An arginine on a strand, close to the acidic face of a helix, marks the binding site on this target, a PH domain-containing protein from Aphanomyces.

Target sequence: MYATIDADELKVRTGMLYKKGKRGLVFGRANWKPRFFVLTSKALRYYASATGSLKGVVDLTACGPHDIQAMPQDCPKTGTSSASIWRIAIQTPTRRFFLAAQTSHDMDAWVHDLVEVTTHGLGCRVEEVEHDITVRRRHAMR

Starting minibinder, 66 residues: MTNEEAKELIREILERQPDPFEALQYQELLKQDKPFSPQQQGFIKMLYRKAKREYEERQRAKKENQ

Predicted starting complex, target first:
């Protein structure tokens, strides 16, 4: 149970990823940290481990699907990191996050779900989807 | 959709063997008496589509490898 997750928030995907830390002590080298990620309908949260403390929150309500990138050009593999080449970038208004998945399949799955959440679950846009469903129901009842 | 329709989708998700950590939320949702919010309903539909897709991928992978 993660203390900052709302009761009506639905978990979409969980798992271990490497996250690139902010600027490290030595030019950010070897600054990839393993974190347990929880993607929900509202946010991407990361923890020290599956049972560990919350380390941060990526606010997805300010992101669109165009802010999610697989294999970003500005995050090439160095030769010394334990993080894989299967990179994901998430652009928020305040920070650009880089993640690394274990395999290309895992990278694709995370990207797909992030795109779905940022497309479907953007704050006010959930209302637009429900409106369309409601209109179809009303037509069926006439 | 109705709450019963939403719970039916949740049962369909559980039949497709989701990740055990994610499965706990579905068990709790089935016990809920409070109506699901419009936001929850939308995401339940999304999660159903995801569960179907991932289940089929796992079945296909089993046939190809073992």
């Amino acid at each position: 149970m993660y203390a900052t997750i709302d009761a009506d928030e639905l978990k979409v995907r969980t798992g271990m990823l490497y996250k690139k830390g902010k600027r490290g002590l030595v030019f950010g080298r070897a600054n990839w940290k393993p974190r347990f990620f929880v993607l929900t309908s509202k946010a991407l949260r990361y923890y020290a481990s599956a049972t560990g403390s919350l380390k941060g929150v990526v606010d997805l309500t300010a992101c669109g699907p165009h802010d999610i990138q697989a294999m970003p050009q500005d995050c090439p593999k160095t030769g010394t990191s334990s993080a894989s080449i299967w990179r994901i970038a998430i652009q928020t208004p305040t920070r650009r996050f880089f993640l690394a998945a274990q395999t290309s399949h895992d990278m694709d799955a995370w990207v797909h779900d992030l795109v779905e959440v940022t497309t479907h679950g953007l704050g006010c846009r959930v209302e637009e989807v429900e409106h369309d469903i409601t209109v179809r129901r009303r037509h069926a009842m006439r | 959709m109705t709450n019963e329709e939403a719970k039916e989708l949740i049962r369909e998700i559980l039949e497709r063997q989701p990740d055990p950590f994610e499965a706990l939320q579905y068990q709790e949702l089935l016990k809920q008496d409070k109506p699901f919010s419009p936001q929850q309903q939308g995401f339940i539909k999304m999660l159903y589509r995801k569960a179907k897709r991932e289940y089929e991928e796992r079945q296909r992978a089993k046939k190809e490898n073992q």

All structures and binding outcomes here are computed rather than measured. Each round alters the current lead, initially the starting design. Residues belong to the binder unless marked as the target's.

Round 1. Does p.Lys45Leu/p.Arg53Asn impair binding?

Prediction: Yes, binding is impaired. On binder helix 3, Lys45 rests against target Ile133, while Arg53 hydrogen-bonds to target His112 and forms a salt bridge with target Asp113. The variant cannot be placed reliably. Losing that charge pair may matter, but neither substitution is tested alone.

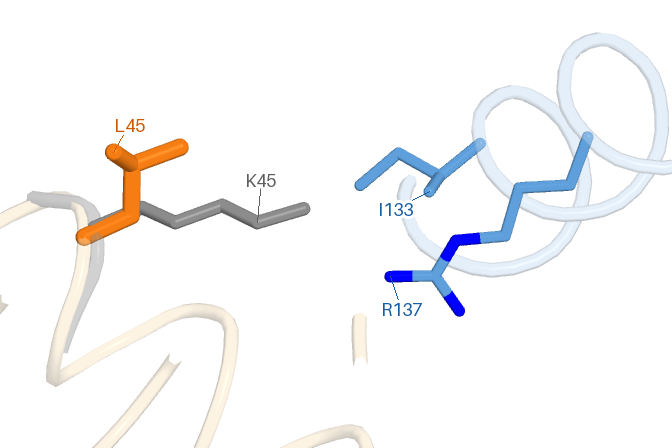
The p.Lys45Leu substitution overlaid on the earlier pose, with the old side chain gray, the new one orange, and target Ile133 and Arg137 blue. Only one of the repeated predictions is pictured each time, with dashes for its possible hydrogen bonds; the description keeps to bonds found in a majority of the models.

Round 2. Would you keep p.Met46Phe/p.Lys50Gln or drop it?

Prediction: Drop it; binding suffers badly. On helix 3, Met46 touches target Val12 and Glu116, while Lys50 bonds to the target's Val12 backbone and pairs with its Asp113. No dependable pose emerges. Glutamine lacks the charge for that pairing, though phenylalanine's bulk could also contribute.

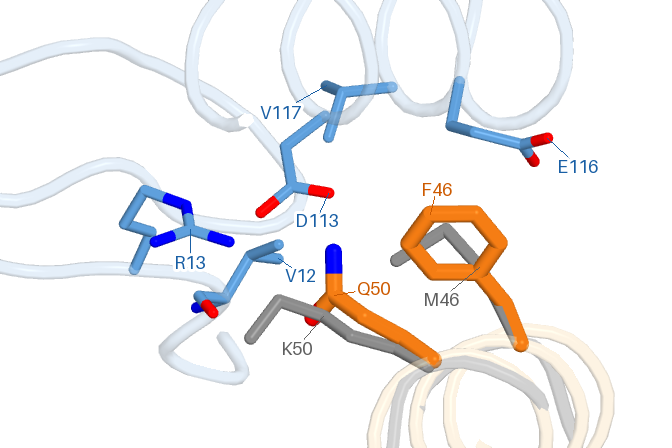
p.Met46Phe/p.Lys50Gln overlaid on the earlier pose, near target Val12, Asp113 and Glu116.

Round 3. Does p.Phe21Ile/p.Gln25Ser affect how the binder binds?

Prediction: It seems to: binding weakens. On helix 2, Phe21 lies against target Tyr2, Lys11 and Thr14, and Gln25 hydrogen-bonds to the target's Lys11 backbone. The smaller replacements may fall short of these partners, but their placement is uncertain.

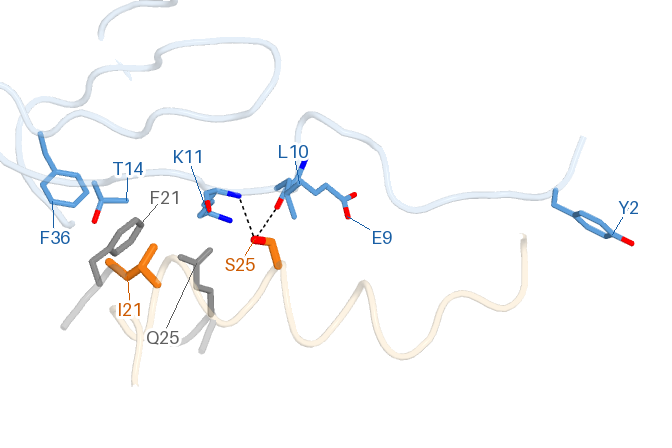
p.Phe21Ile/p.Gln25Ser with target Tyr2, Lys11 and Thr14.

Round 4. How would you characterise the impact of p.Phe43Glu on the bound state?

Prediction: It is greatly destabilised. Phe43, on helix 3, nestles against target Ser41, Val117 and His120. The variant finds no convincing pose, plausibly because a carboxylate is costly to bury on this partly nonpolar patch.

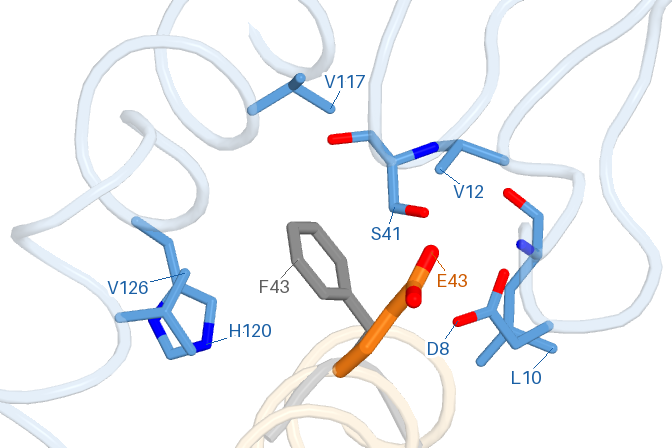
p.Phe43Glu overlaid on the earlier pose, near target Ser41, Val117 and His120.

Round 5. What would you expect p.Gln25Met to do to binding strength?

Prediction: Probably weaken it. Methionine has similar reach but lacks the amide that bonds to the target's Lys11 backbone. With the variant's pose unresolved, the cause remains uncertain.

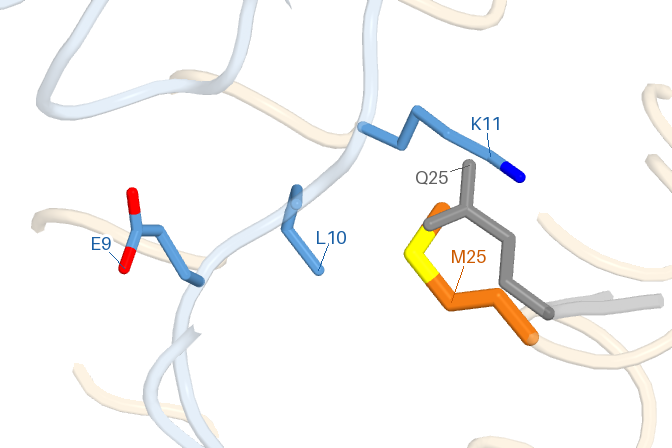
p.Gln25Met with target Glu9, Leu10 and Lys11.

Round 6. Does p.Pro38Tyr impair binding?

Prediction: No; binding is left about the same. The pose shifts, but neither side chain steadily touches the target from this spot early in helix 3. The starting design remains the current lead.

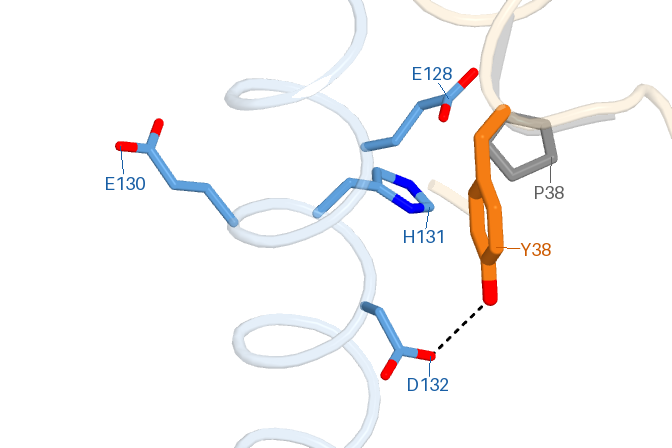
p.Pro38Tyr with target Glu128, Glu130, His131 and Asp132.

Round 7. Would you keep p.Glu22Leu or drop it?

Prediction: Keep it; binding improves. On helix 2, Glu22's hydrogen bond to the target's Thr14 backbone gives way to leucine packing against target Lys11 and Val12. Nonpolar contact apparently suits this stretch better. As the binder shifts, Asp19 bonds to target Thr14 and Gln25 meets target Leu10, while Phe21 leaves target Tyr2 and Phe43 leaves target His120. This becomes the current lead.

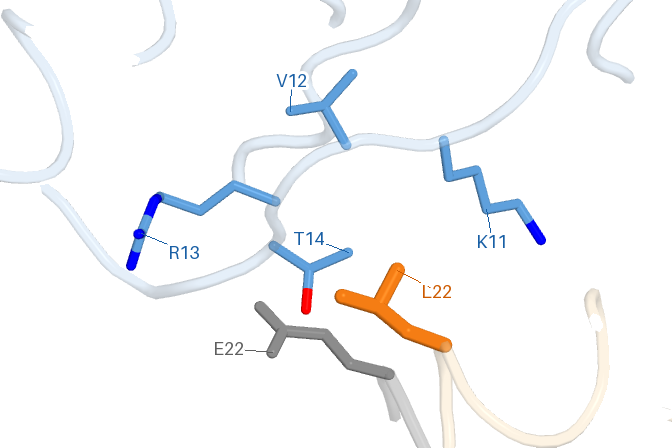
p.Glu22Leu with target Lys11, Val12 and Thr14.

Round 8. Does p.Gln25Val affect binding?

Prediction: It seems to: binding weakens sharply. Gln25's packing against target Leu10 and Lys11 and its backbone bond disappear, and valine meets target Ile5 instead. Tyr26 picks up the target's Lys11 backbone and Phe43 regains target His120, evidently without making up the loss.

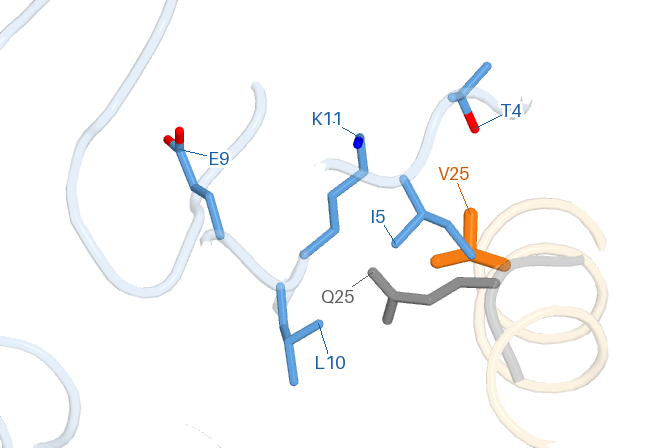
p.Gln25Val with target Ile5, Leu10 and Lys11.

Round 9. What impact does p.Glu54Lys have on the bound state?

Prediction: It is strongly destabilised. Glu54, on helix 3, forms a salt bridge with target Arg13, despite lying near the negative target Asp113. The variant has no trustworthy pose. Reversing the charge probably turns attraction to the arginine into repulsion.

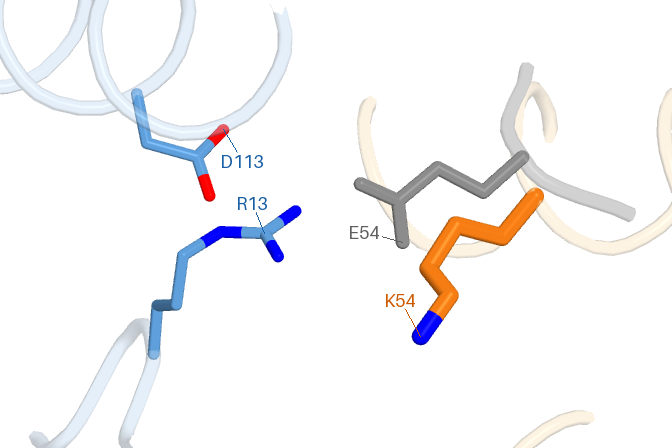
p.Glu54Lys with target Arg13 and Asp113.

Round 10. What would you expect p.Phe43Trp to do to binding strength?

Prediction: Probably strengthen it. In the current lead, Phe43 touches target Leu10 and Ser41; tryptophan spans target Ser41, Val117, His120 and Gly121. Its larger ring likely fills the patch that disfavours glutamate. Trp43 is carried forward with Leu22.

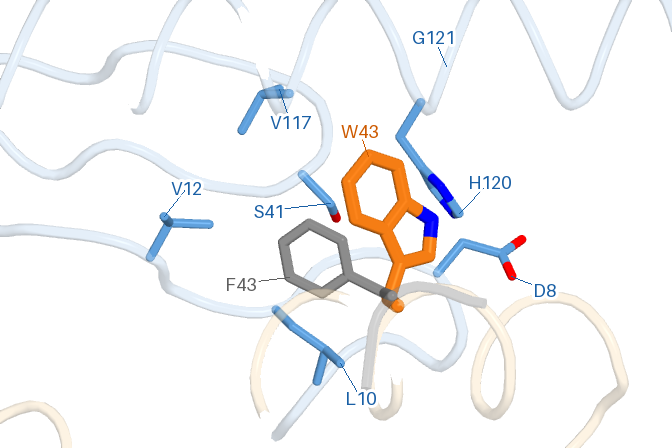
p.Phe43Trp with target Ser41, Val117, His120 and Gly121.

Round 11. Does p.Leu47Lys impair binding?

Prediction: Yes, severely. Leu47, on helix 3, sits against target Leu10 and Val12. The variant adopts a different pose, with lysine hydrogen-bonding to target Ser104 and pairing with target Asp108. The original hydrophobic patch presumably cannot accommodate the charge.

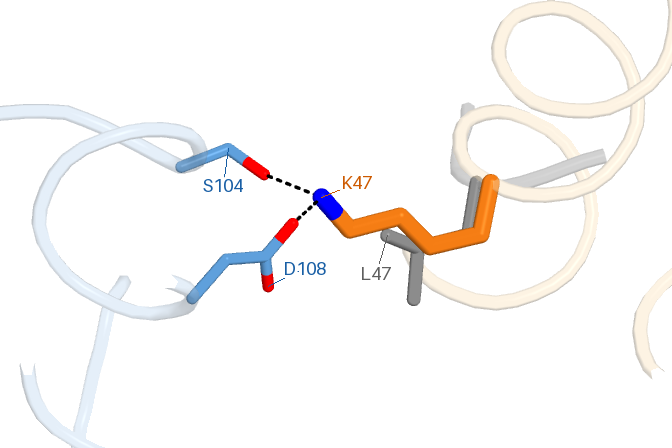
p.Leu47Lys with the old binder overlaid on the new pose, near target Ser104 and Asp108.

Round 12. Would you keep p.Leu22Gln/p.Gln25Met or drop it?

Prediction: Drop it; binding suffers greatly. Leu22 covers target Lys11, Val12 and Thr14, and Gln25 holds target Leu10 and Lys11. The variant's placement is unreliable. A polar residue at 22 may spoil the packing, but Met25 is already unfavourable alone in round 5.

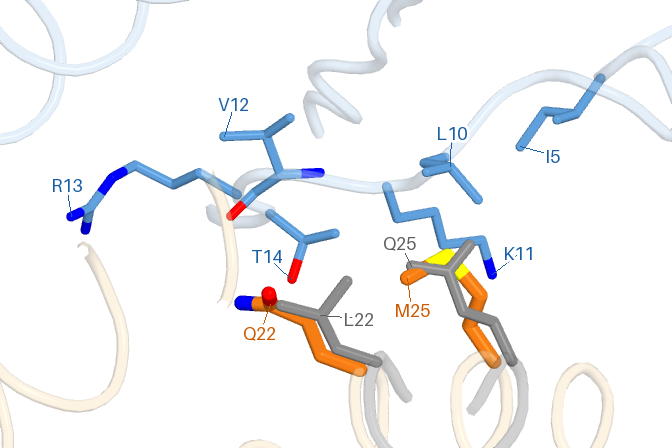
p.Leu22Gln/p.Gln25Met with target Leu10, Lys11, Val12 and Thr14.

Round 13. Does p.Gln25Ala affect binding strength?

Prediction: It doesn't appear to. Alanine loses glutamine's contacts and only grazes target Lys11. In the shifted pose, however, Tyr26 bonds to that lysine's backbone, Phe21 reaches target Ala50 and Leu22 meets target Arg13. A small, helix-friendly residue may allow this compensation, so glutamine's bond seems dispensable. The current lead retains Gln25.

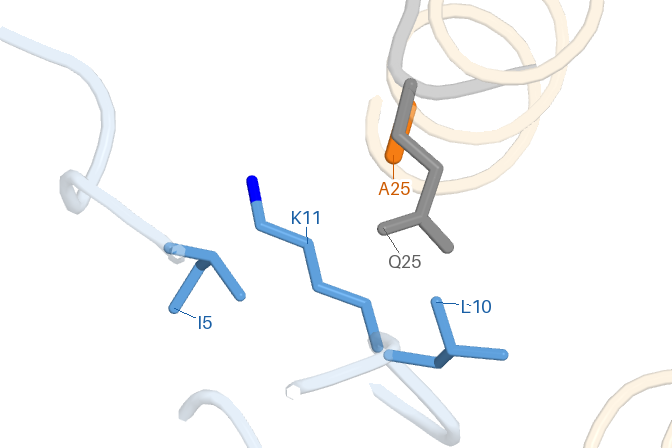
p.Gln25Ala with target Ile5, Leu10 and Lys11.

Round 14. How would you characterise the impact of p.Phe21Ser/p.Lys50Val on the bound state?

Prediction: It is heavily destabilised. Phe21's packing against target Lys11 and Thr14 dwindles to serine brushing target Tyr2 and Thr14. Val50 touches target Glu116 but loses lysine's bonds to the target's Val12 backbone and Asp113. Either loss could be responsible, and a salt bridge gained between Arg49 and target Glu116 does not rescue the variant.

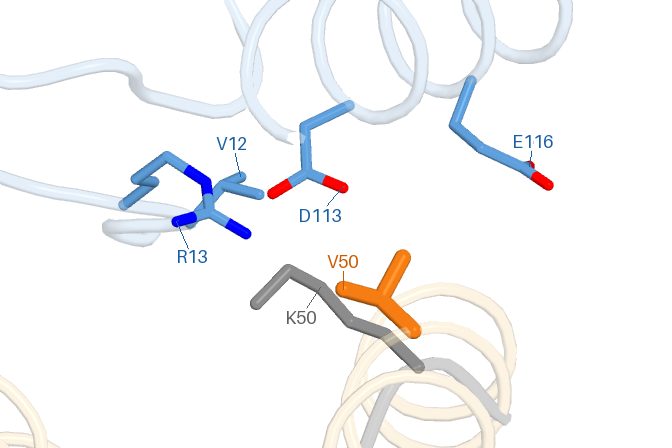
p.Lys50Val with target Val12, Asp113 and Glu116.

Round 15. What would you expect p.Gln40Arg/p.Met46Ile to do to binding strength?

Prediction: Probably strengthen it. On helix 3, Gln40 touches target Ala7 and bonds to its backbone; the longer arginine bonds to the backbones of target Ala7 and Glu9 and lies along target Leu10. Met46 only skims target Val12, Glu116 and Val117, whereas isoleucine settles against target Glu116 and His120. The pose shifts, and Trp43 also meets target Glu116. Added hydrogen bonding, closer packing or both may explain the gain. Both substitutions join the current lead.

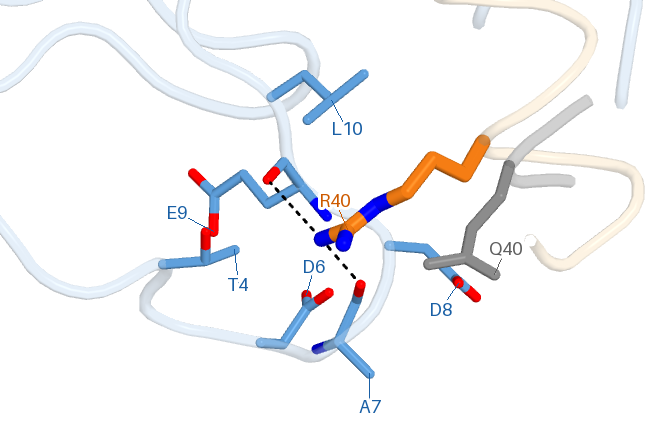
p.Gln40Arg with target Ala7, Glu9 and Leu10.

Round 16. Does p.Gln25Val impair binding in this updated lead?

Prediction: Yes, greatly. Valine still touches target Lys11 but loses target Leu10 and the backbone bond, which Tyr26 again takes over. Since alanine is tolerated, valine's branched shape may fit poorly or strain helix 2. Gln25 stays.

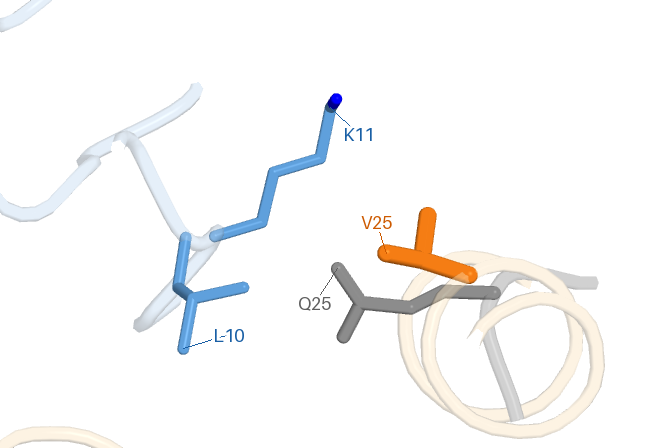
p.Gln25Val with target Leu10 and Lys11.

The best design overall carries p.Glu22Leu/p.Gln40Arg/p.Phe43Trp/p.Met46Ile. It is predicted to bind far better than the start, with a confidently modelled interface.

Final sequence: MTNEEAKELIREILERQPDPFLALQYQELLKQDKPFSPQRQGWIKILYRKAKREYEERQRAKKENQ

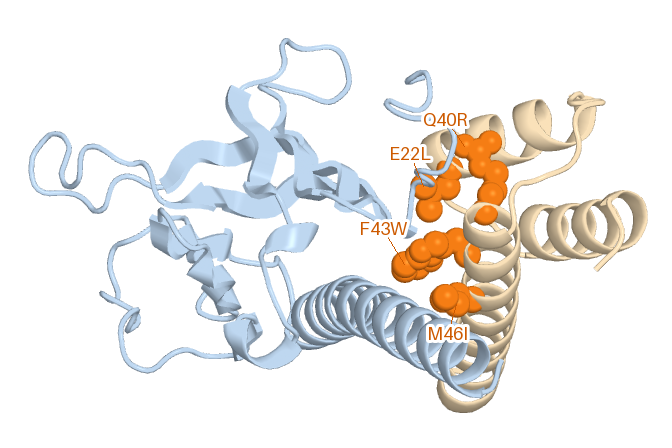
The whole final complex, with the target pale blue, the binder pale orange and the side chains that differ from the start as orange spheres.

The predictions favour a nonpolar core: leucine at binder positions 22 and 47 around target Val12, and a large aromatic at 43, best as tryptophan, against target Ser41, Val117 and His120. Beside it they favour matched charges, with Lys50 engaging the target's Asp113 and Val12 backbone, and Glu54 facing target Arg13. Arg40 and Ile46 are favoured as a pair, and position 25 suits glutamine or alanine. Retaining Phe21 and Lys50 looks prudent, although neither is changed alone. The predictions argue against glutamate at 43, lysine at 47 or 54, and valine or methionine at 25.